Designing a minibinder against a tail assembly chaperone

The surface that the binder covers on this tail assembly chaperone is made of several helical stretches and the loops beside them, with hydrophobic side chains, exposed backbone and a number of arginines. The target sequence may represent a single domain of the protein, and the minibinder is 68 residues long.

Target sequence: MSNELDNVTSFEDRNVERFGGERRETKAPFRFQIGESPVFAVEEPDSDTVMDIEEAKTSRSILKLFLGDQYTEVADYLGPEHPDTLVDVIRAMSQHFGIFDGEAAMNRSQRRSRDRRRNGRR

Starting binder: SILMILLEIMAESYLEVFAKSYGVPEPSPEDQRNLAMSIYEEAQGKSSDEIFDLFKDAFERWLEAKRQ

In silico complex, binder last:
């Protein structure tokens, strides 16, 4: 018979999609070394950090967001290195975590264009 | 500067997408750097999505100049 749970279920049946809370496969930490430095391991950023990275207006903010409390130590080892070394680390880190993904940026750009046309058709 | 570093990182990803969209080979690493340099001043204080649009305009000009 089909009458079980309807009062609690009708509260839950408000078509609320639940996200999160389940265990998800995370990307492996990004591991790197600068010359004779210790091995650094940068964990996958959480959603807030990714959003802050993509909205940040300065490069230094982005570096601090990726590295967290490791920023100062990493910067100390990078300071004597060729500037291309800094670029290589940031590039590898961004690629490892899928940050500044061109396909995602294209999708956002196309969505912005559709929204402008929709608003302008009023 | 750190902005130039970020522009080079974005260039690798964004220009690949544009090249694919236009059906042309990816710009060389040197051309990617030159494209990033060409938008450096305008990119100041812009978000990554605003910079994406700057790269798109720069890529289209570069492609047109290459076809000349």
């Amino acid at each position: 018979m089909s009458n079980e749970l309807d009062n609690v279920t009708s509260f839950e049946d408000r078509n609320v999609e639940r996200f999160g809370g389940e265990r998800r496969e995370t990307k492996a930490p990004f591991r790197f070394q600068i010359g004779e430095s210790p091995v650094f391991a940068v964990e996958e950023p959480d959603s807030d950090t990714v959003m802050d990275i993509e909205e940040a207006k300065t490069s230094r903010s982005i570096l601090k967001l990726f590295l967290g409390d490791q920023y100062t130590e990493v910067a100390d080892y990078l300071g004597p290195e060729h500037p291309d070394t800094l670029v290589d680390v940031i590039r590898a880190m961004s690629q490892h975590f899928g940050i500044f993904d061109g396909e995602a940026a294209m999708n956002r750009s196309q969505r912005r264009s559709r929204d402008r046309r929709r608003n302008g058709r009023r | 500067s750190i902005l130039m570093i970020l522009l080079e990182i974005m260039a690798e990803s964004y220009l690949e997408v544009f090249a694919k969209s236009y059906g042309v080979p990816e710009p060389s690493p040197e051309d990617q750097r030159n494209l990033a340099m060409s938008i450096y001043e305008e990119a100041q204080g812009k978000s990554s999505d605003e910079i994406f649009d700057l790269f798109k305009d720069a890529f289209e000009r570069w492609l047109e100049a290459k076809r000349q």

At the start, the binder's first helix runs from target S59, past R91 and F100, to M106. Its third helix meets target E54 and the stretch from A105 to R112. Nothing here has been measured: all structures and outcomes are computed predictions. Each mutant is made from the baseline, the best design so far, and compared with it.

What happens when the binder takes V17Y and D49Q?

Result: The modelled interface deteriorates sharply, and neither change is kept. In the baseline, binder V17 rests against target G102, E103 and M106, while binder D49 forms salt bridges with target R108 and R112. The mutant cannot be placed reliably on the target. Glutamine removes the charge that pairs with the arginines, and tyrosine may be too large for the valine's site, so either could be responsible.

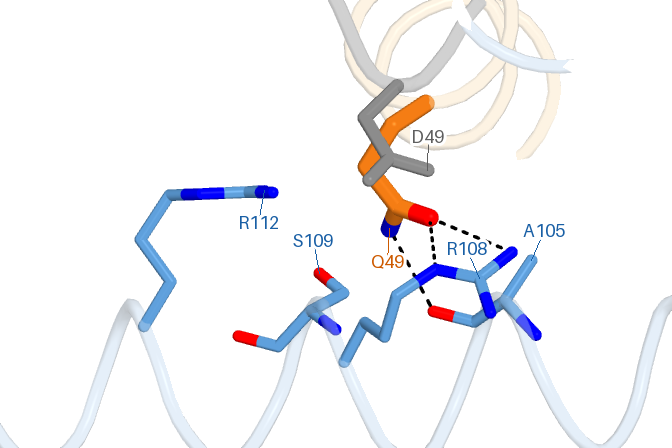
Binder change D49Q near target R108 and R112, with the old side chain in gray, the new one in orange and target residues in blue. In every panel, a dashed line is a polar contact in that particular model; the text counts only contacts that most of the models share.

How does the binder fare with I9L and E12F?

Result: By the model, this mutant is less likely to bind, so the baseline stands. Binder I9 lies against target I90 and R91, and binder E12 makes a salt bridge to that arginine and a hydrogen bond to target Q95. Phenylalanine can form neither link, and leucine branches differently from isoleucine. With no dependable structure for the mutant complex, the cause stays open.

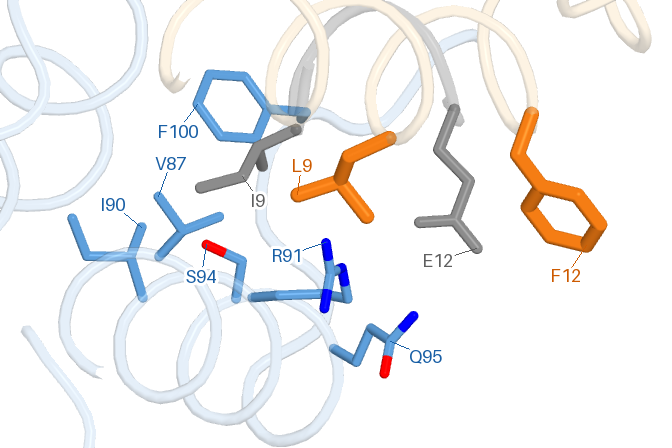
Binder changes I9L and E12F beside target I90, R91 and Q95.

What do I9F and S48N do together?

Result: Predicted binding becomes far less likely, and both changes are dropped. Binder S48 normally hydrogen bonds to the backbone of target E54 and touches target F100. Both replacements are larger, so crowding there, or where binder I9 meets target I90 and R91, is plausible. The model gives no trustworthy arrangement in which to check this.

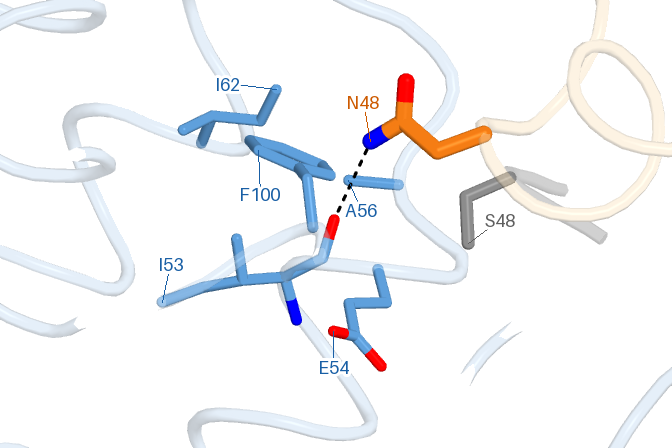
Binder change S48N with target I53, E54, A56 and F100.

What follows from I2L and F52H?

Result: The modelled interface deteriorates, leaving the baseline in place. Binder I2 touches target S59, and binder F52 covers target A105, M106 and S109. The mutant's position is uncertain. Histidine is smaller and more polar than phenylalanine and may cover that largely nonpolar patch less well, although I2L could contribute too.

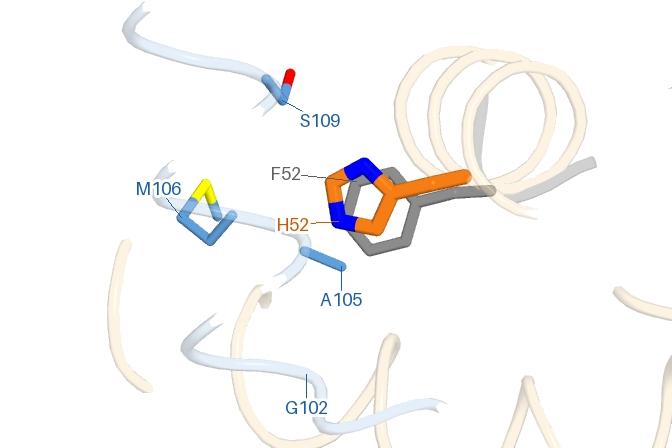
Binder change F52H facing target A105, M106 and S109.

How does the interface respond to L6W and M10G?

Result: The model makes this mutant less likely to bind, and it is set aside. Binder L6 sits against target S59 and I62, and binder M10 against target F100; no clear binding geometry emerges once they are replaced. Tryptophan adds considerable bulk, while glycine removes a hydrophobic side chain and tends to loosen a helix. Either effect might explain the loss.

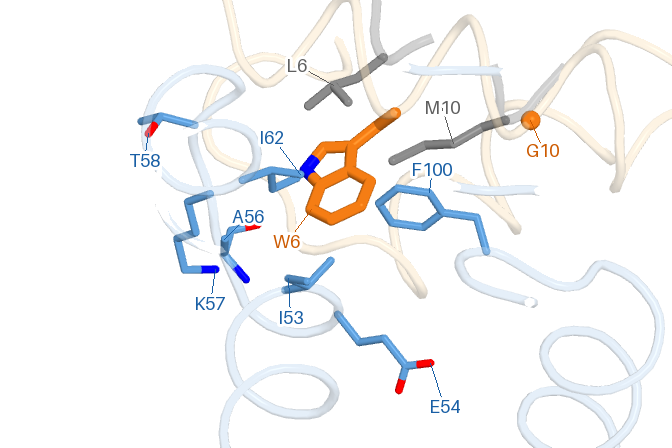
Binder changes L6W and M10G, overlaid on the baseline's pose, near target I62 and F100.

What about L6F combined with D49P?

Result: The modelled interface deteriorates, and the baseline is retained. The new contacts cannot be read with confidence. Proline gives up the salt bridges from binder D49 to target R108 and R112 and constrains the third helix's backbone. The ring at binder position 6 may also fit poorly beside target S59 and I62.

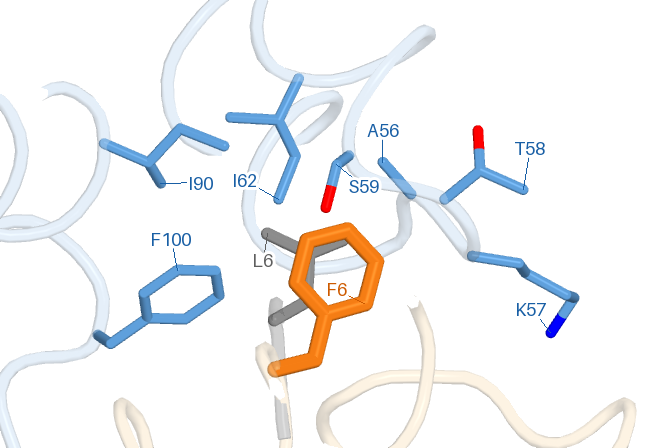
Binder change L6F among target S59, I62, I90 and F100.

What is the effect of S48D and E50D?

Result: Binding is less likely by the model, so neither change carries forward. Binder E50 only grazes target K57, whereas binder S48 bonds to the backbone of target E54. An aspartate at position 48 might be repelled by that glutamate, but this is an inference from a double change whose placement is unresolved.

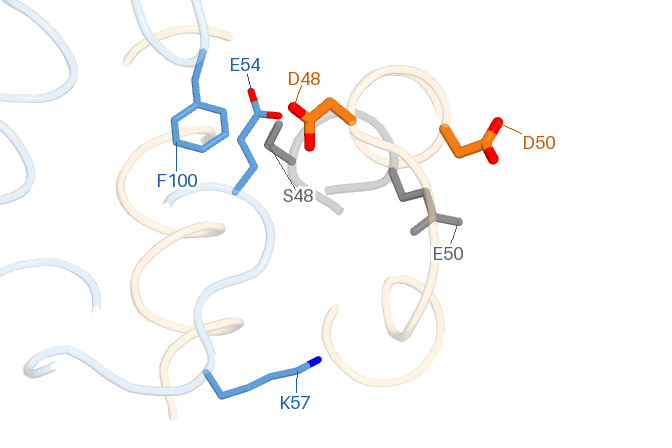
Binder changes S48D and E50D near target E54, K57 and F100.

What does L6I do by itself?

Result: The modelled interface is about as good as before, and the baseline keeps L6. Leucine contacts target S59 and I62, while isoleucine contacts target I62 and F100. The hydrogen bond from binder S48 to target E54 also disappears. These similar hydrophobic side chains seem to trade contacts with little net effect.

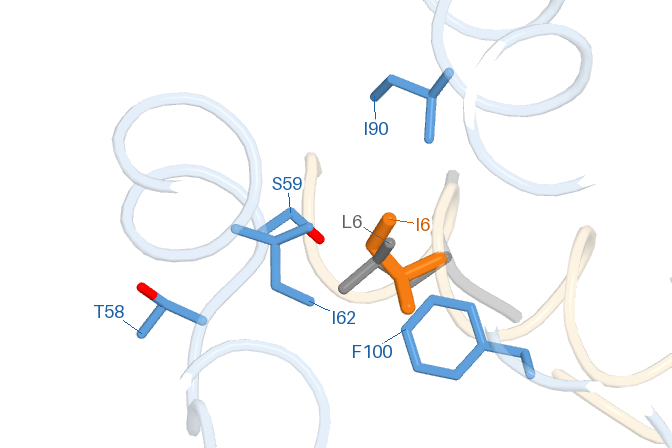
Binder change L6I with target S59, I62 and F100.

How do I2S and I5V affect the design?

Result: The predicted likelihood of binding hardly moves, and the changes are not adopted. Serine at binder position 2 keeps only a faint contact with target S59. At binder position 5, isoleucine meets target L86 and V87, whereas valine meets target S59 and V87. In this pose, the start of the first helix appears to tolerate smaller side chains.

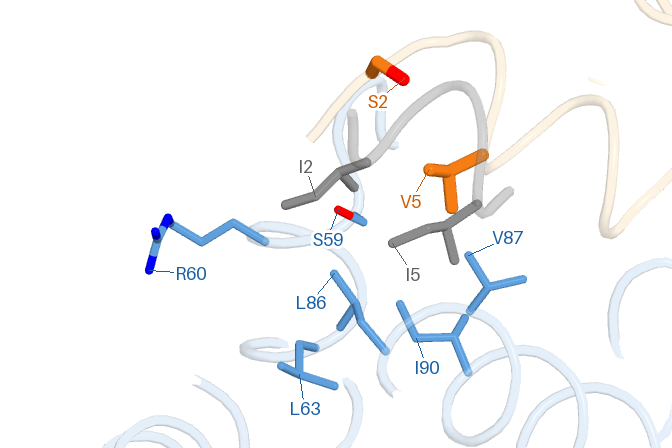
Binder changes I2S and I5V near target S59, L86 and V87.

What comes of Y14F with D49E?

Result: The mutant is less likely to bind, by the model, and is discarded. Binder Y14 lies over target F100, G102 and A105, and binder D49 pairs with target R108 and R112. One change removes a hydroxyl and the other lengthens an acid by one carbon, yet the model no longer settles on a bound position. The hydroxyl, the reach of the acid, or both may matter.

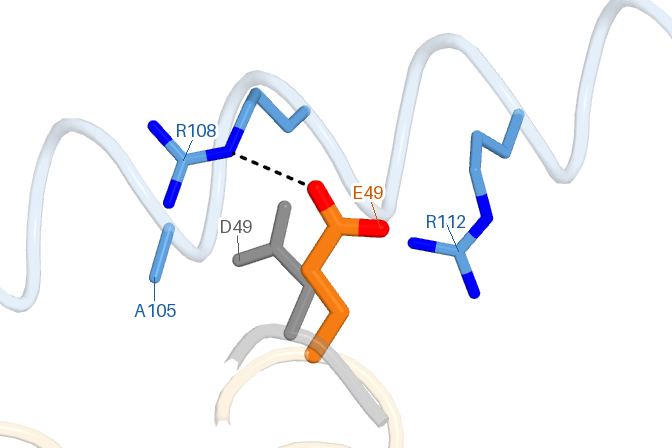
Binder change D49E beside target A105, R108 and R112.

Where do I5V and S48L leave the design?

Result: The modelled interface deteriorates, so the baseline holds. The mutant has no reliable placement, but a leucine side chain cannot hydrogen bond to the backbone of target E54 as serine can. Since I5V is tolerated alongside I2S, suspicion falls on S48L. The L6I mutant loses that bond without evident cost, so leucine's bulk may be the greater problem.

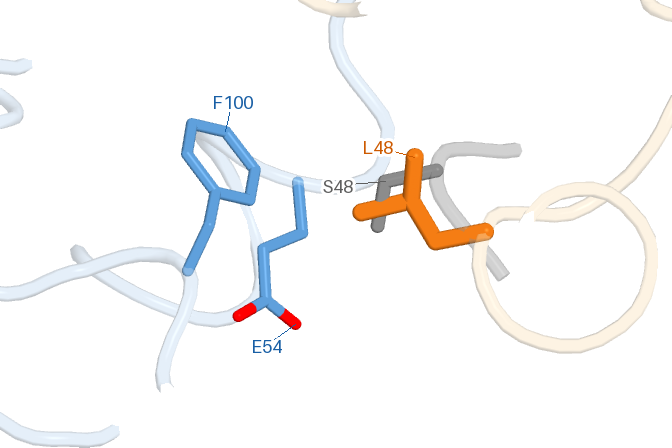
Binder change S48L next to target E54 and F100.

What happens with E8S alone?

Result: By the model, binding is about equally likely, and E8 stays. Both glutamate and serine at binder position 8 merely brush target R91, which fits a position at the margin of the interface.

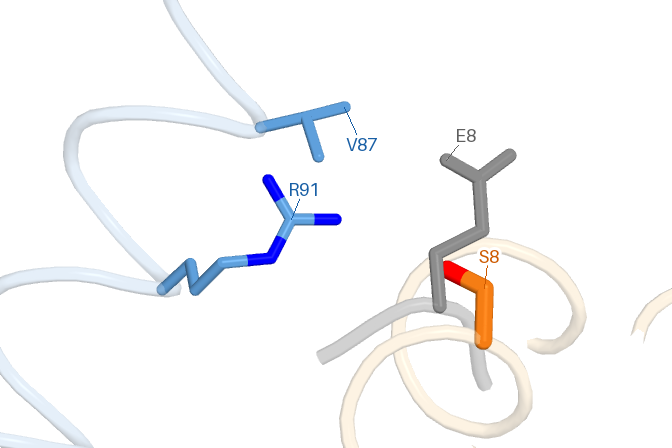
Binder change E8S near target V87 and R91.

What does L6K do by itself?

Result: The modelled interface improves, and this mutant becomes the baseline. Where leucine leans on target S59 and I62, lysine hydrogen bonds to the backbone of target I53, E54 and A56 and lies against target F100. The binder shifts: its I2 gains contacts with target K57, T58 and I62, while its S48 loses those with target E54 and F100.

Backbone carbonyls at the end of a helix often lack hydrogen bond partners. Lysine probably suits this site because its charged tip reaches such oxygens while its carbon chain still offers hydrophobic contact.

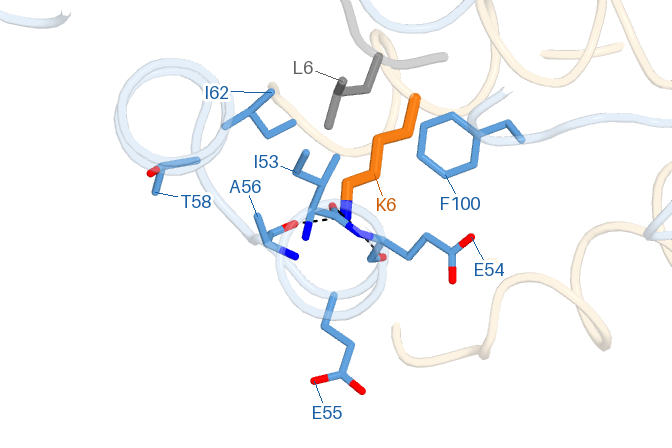
Binder change L6K with target I53, E54, A56 and F100.

How does this baseline respond to I2F and S13R?

Result: The mutant is more likely to bind, by the model, and both changes join K6 in the baseline. Binder F2 touches the same target residues as isoleucine, K57, T58, S59 and I62, perhaps covering them more fully. Binder R13 rests on target G98, in place of serine's hydrogen bond to the backbone of target G102.

Elsewhere, binder S48 gains hydrogen bonds to target E55 and binder D53 bonds to target S109, while binder E12 loses its bond to target Q95. The gain cannot be assigned to either change alone.

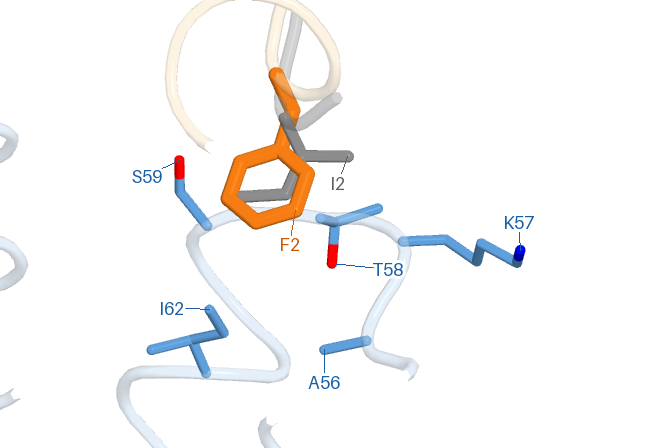
Binder change I2F beside target K57, T58, S59 and I62.

What is the effect of I5D and E12P?

Result: The modelled interface improves, and both changes carry forward. Binder D5 touches target V87 as isoleucine does, while P12 gives up the salt bridge to target R91 and has no lasting target contact. Binder R13 gains a hydrogen bond to the backbone of target G98, and binder S48 comes against target E54. The contacts at the changed positions do not explain the gain; a small adjustment of the helix is one possibility.

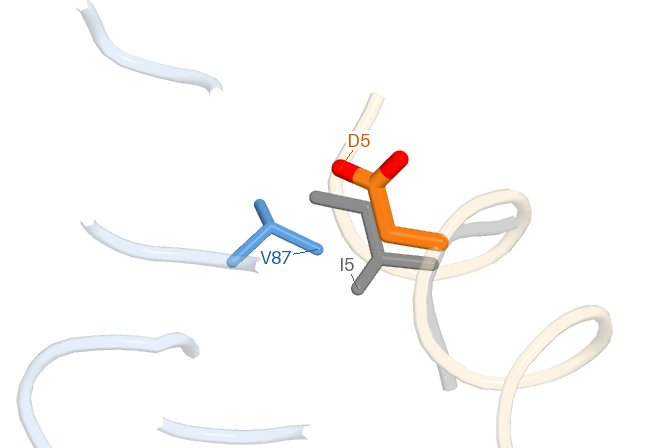
Binder change I5D next to target V87.

What do R13L and V17H do together?

Result: Binding becomes far less likely by the model, and the baseline is unchanged. Binder R13 hydrogen bonds to the backbone of target G98 and I99; leucine touches target Q95 and F100 but cannot supply those bonds. Binder H17 keeps valine's target neighbours, G102, E103 and M106. Farther away, binder F2 loses target S59 and I62, and binder D5 loses target V87. Arginine may help seat the whole helix, though histidine could also disturb it.

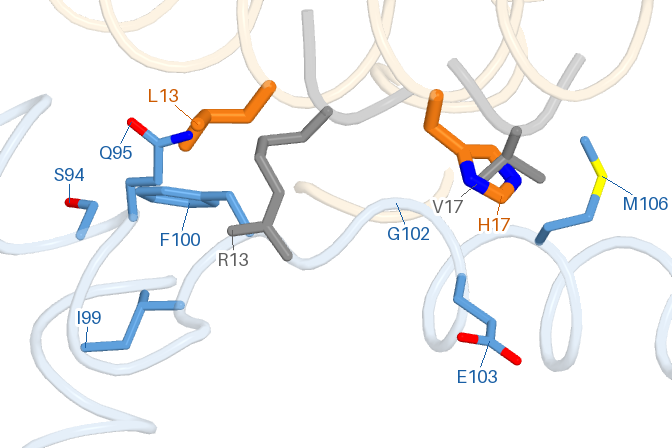
Binder changes R13L and V17H with target Q95, I99, F100, E103 and M106.

How does the binder fare with F18Y and F52W?

Result: The modelled interface deteriorates greatly, and both phenylalanines stay. Binder Y18 still meets target M106. Binder W52 keeps target A105, M106 and S109 and adds G102, and binder S21 also reaches target M106. These contacts do not account for the loss. Larger rings bearing polar groups may fit this patch less comfortably even while touching more of it.

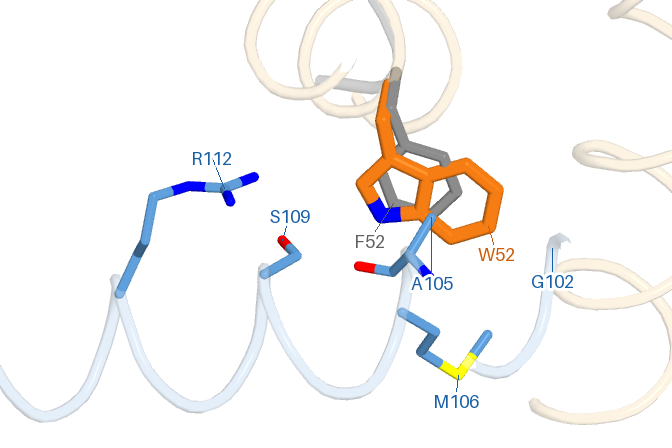
Binder change F52W facing target G102, A105, M106 and S109.

What happens with F2H alone?

Result: The model makes this mutant much less likely to bind, so F2 is retained. Phenylalanine lies across target K57, T58, S59 and I62, and with histidine the binder has no convincing placement. This single change suggests that the site now favors a hydrophobic side chain. Serine's earlier tolerance comes before the shift with L6K, when position 2 has less contact with the target.

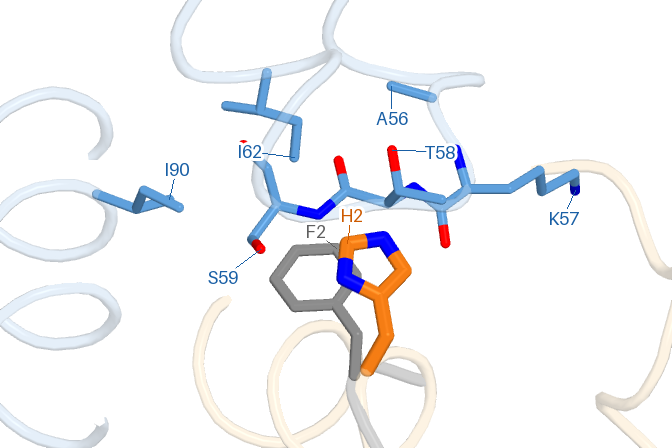
Binder change F2H, overlaid on the baseline's pose, near target K57, T58, S59 and I62.

The best design overall carries I2F, I5D, L6K, E12P and S13R. By the model it is far more likely to bind than the starting binder, and its interface is predicted with confidence.

Final binder: SFLMDKLEIMAPRYLEVFAKSYGVPEPSPEDQRNLAMSIYEEAQGKSSDEIFDLFKDAFERWLEAKRQ

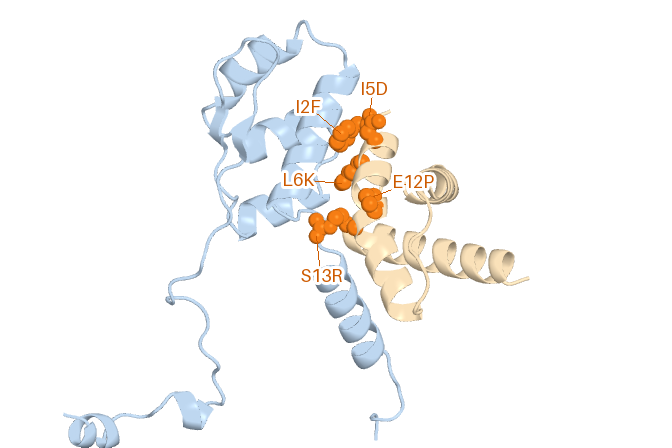
The whole final complex, with the target in pale blue, the binder in pale orange and side chains that differ from the start as orange spheres.

On the binder's first helix, the predictions favor long, positively charged side chains that reach exposed target backbone: K6 at target E54 and A56, and R13 at target G98 and I99. Only the lysine's benefit is shown in isolation. They also favor phenylalanine at binder position 2, against target K57 to S59 and I62. Binder I9, M10 and Y14 gather around target F100, and binder V17 and F18 cover target M106, providing largely hydrophobic contact. Binder positions 5, 8 and 12 appear more permissive.

On the third helix, the favored design keeps a small serine at position 48 beside target E54 and E55, phenylalanine at 52 over target A105, M106 and S109, and aspartates at 49 and 53 facing the target's R108 and R112 patch. The clearest thing to avoid is histidine at binder position 2. With less certainty, because the evidence comes from paired changes, the predictions also disfavor enlarging binder residues 17, 18, 48 or 52, and replacing I9, D49 or R13.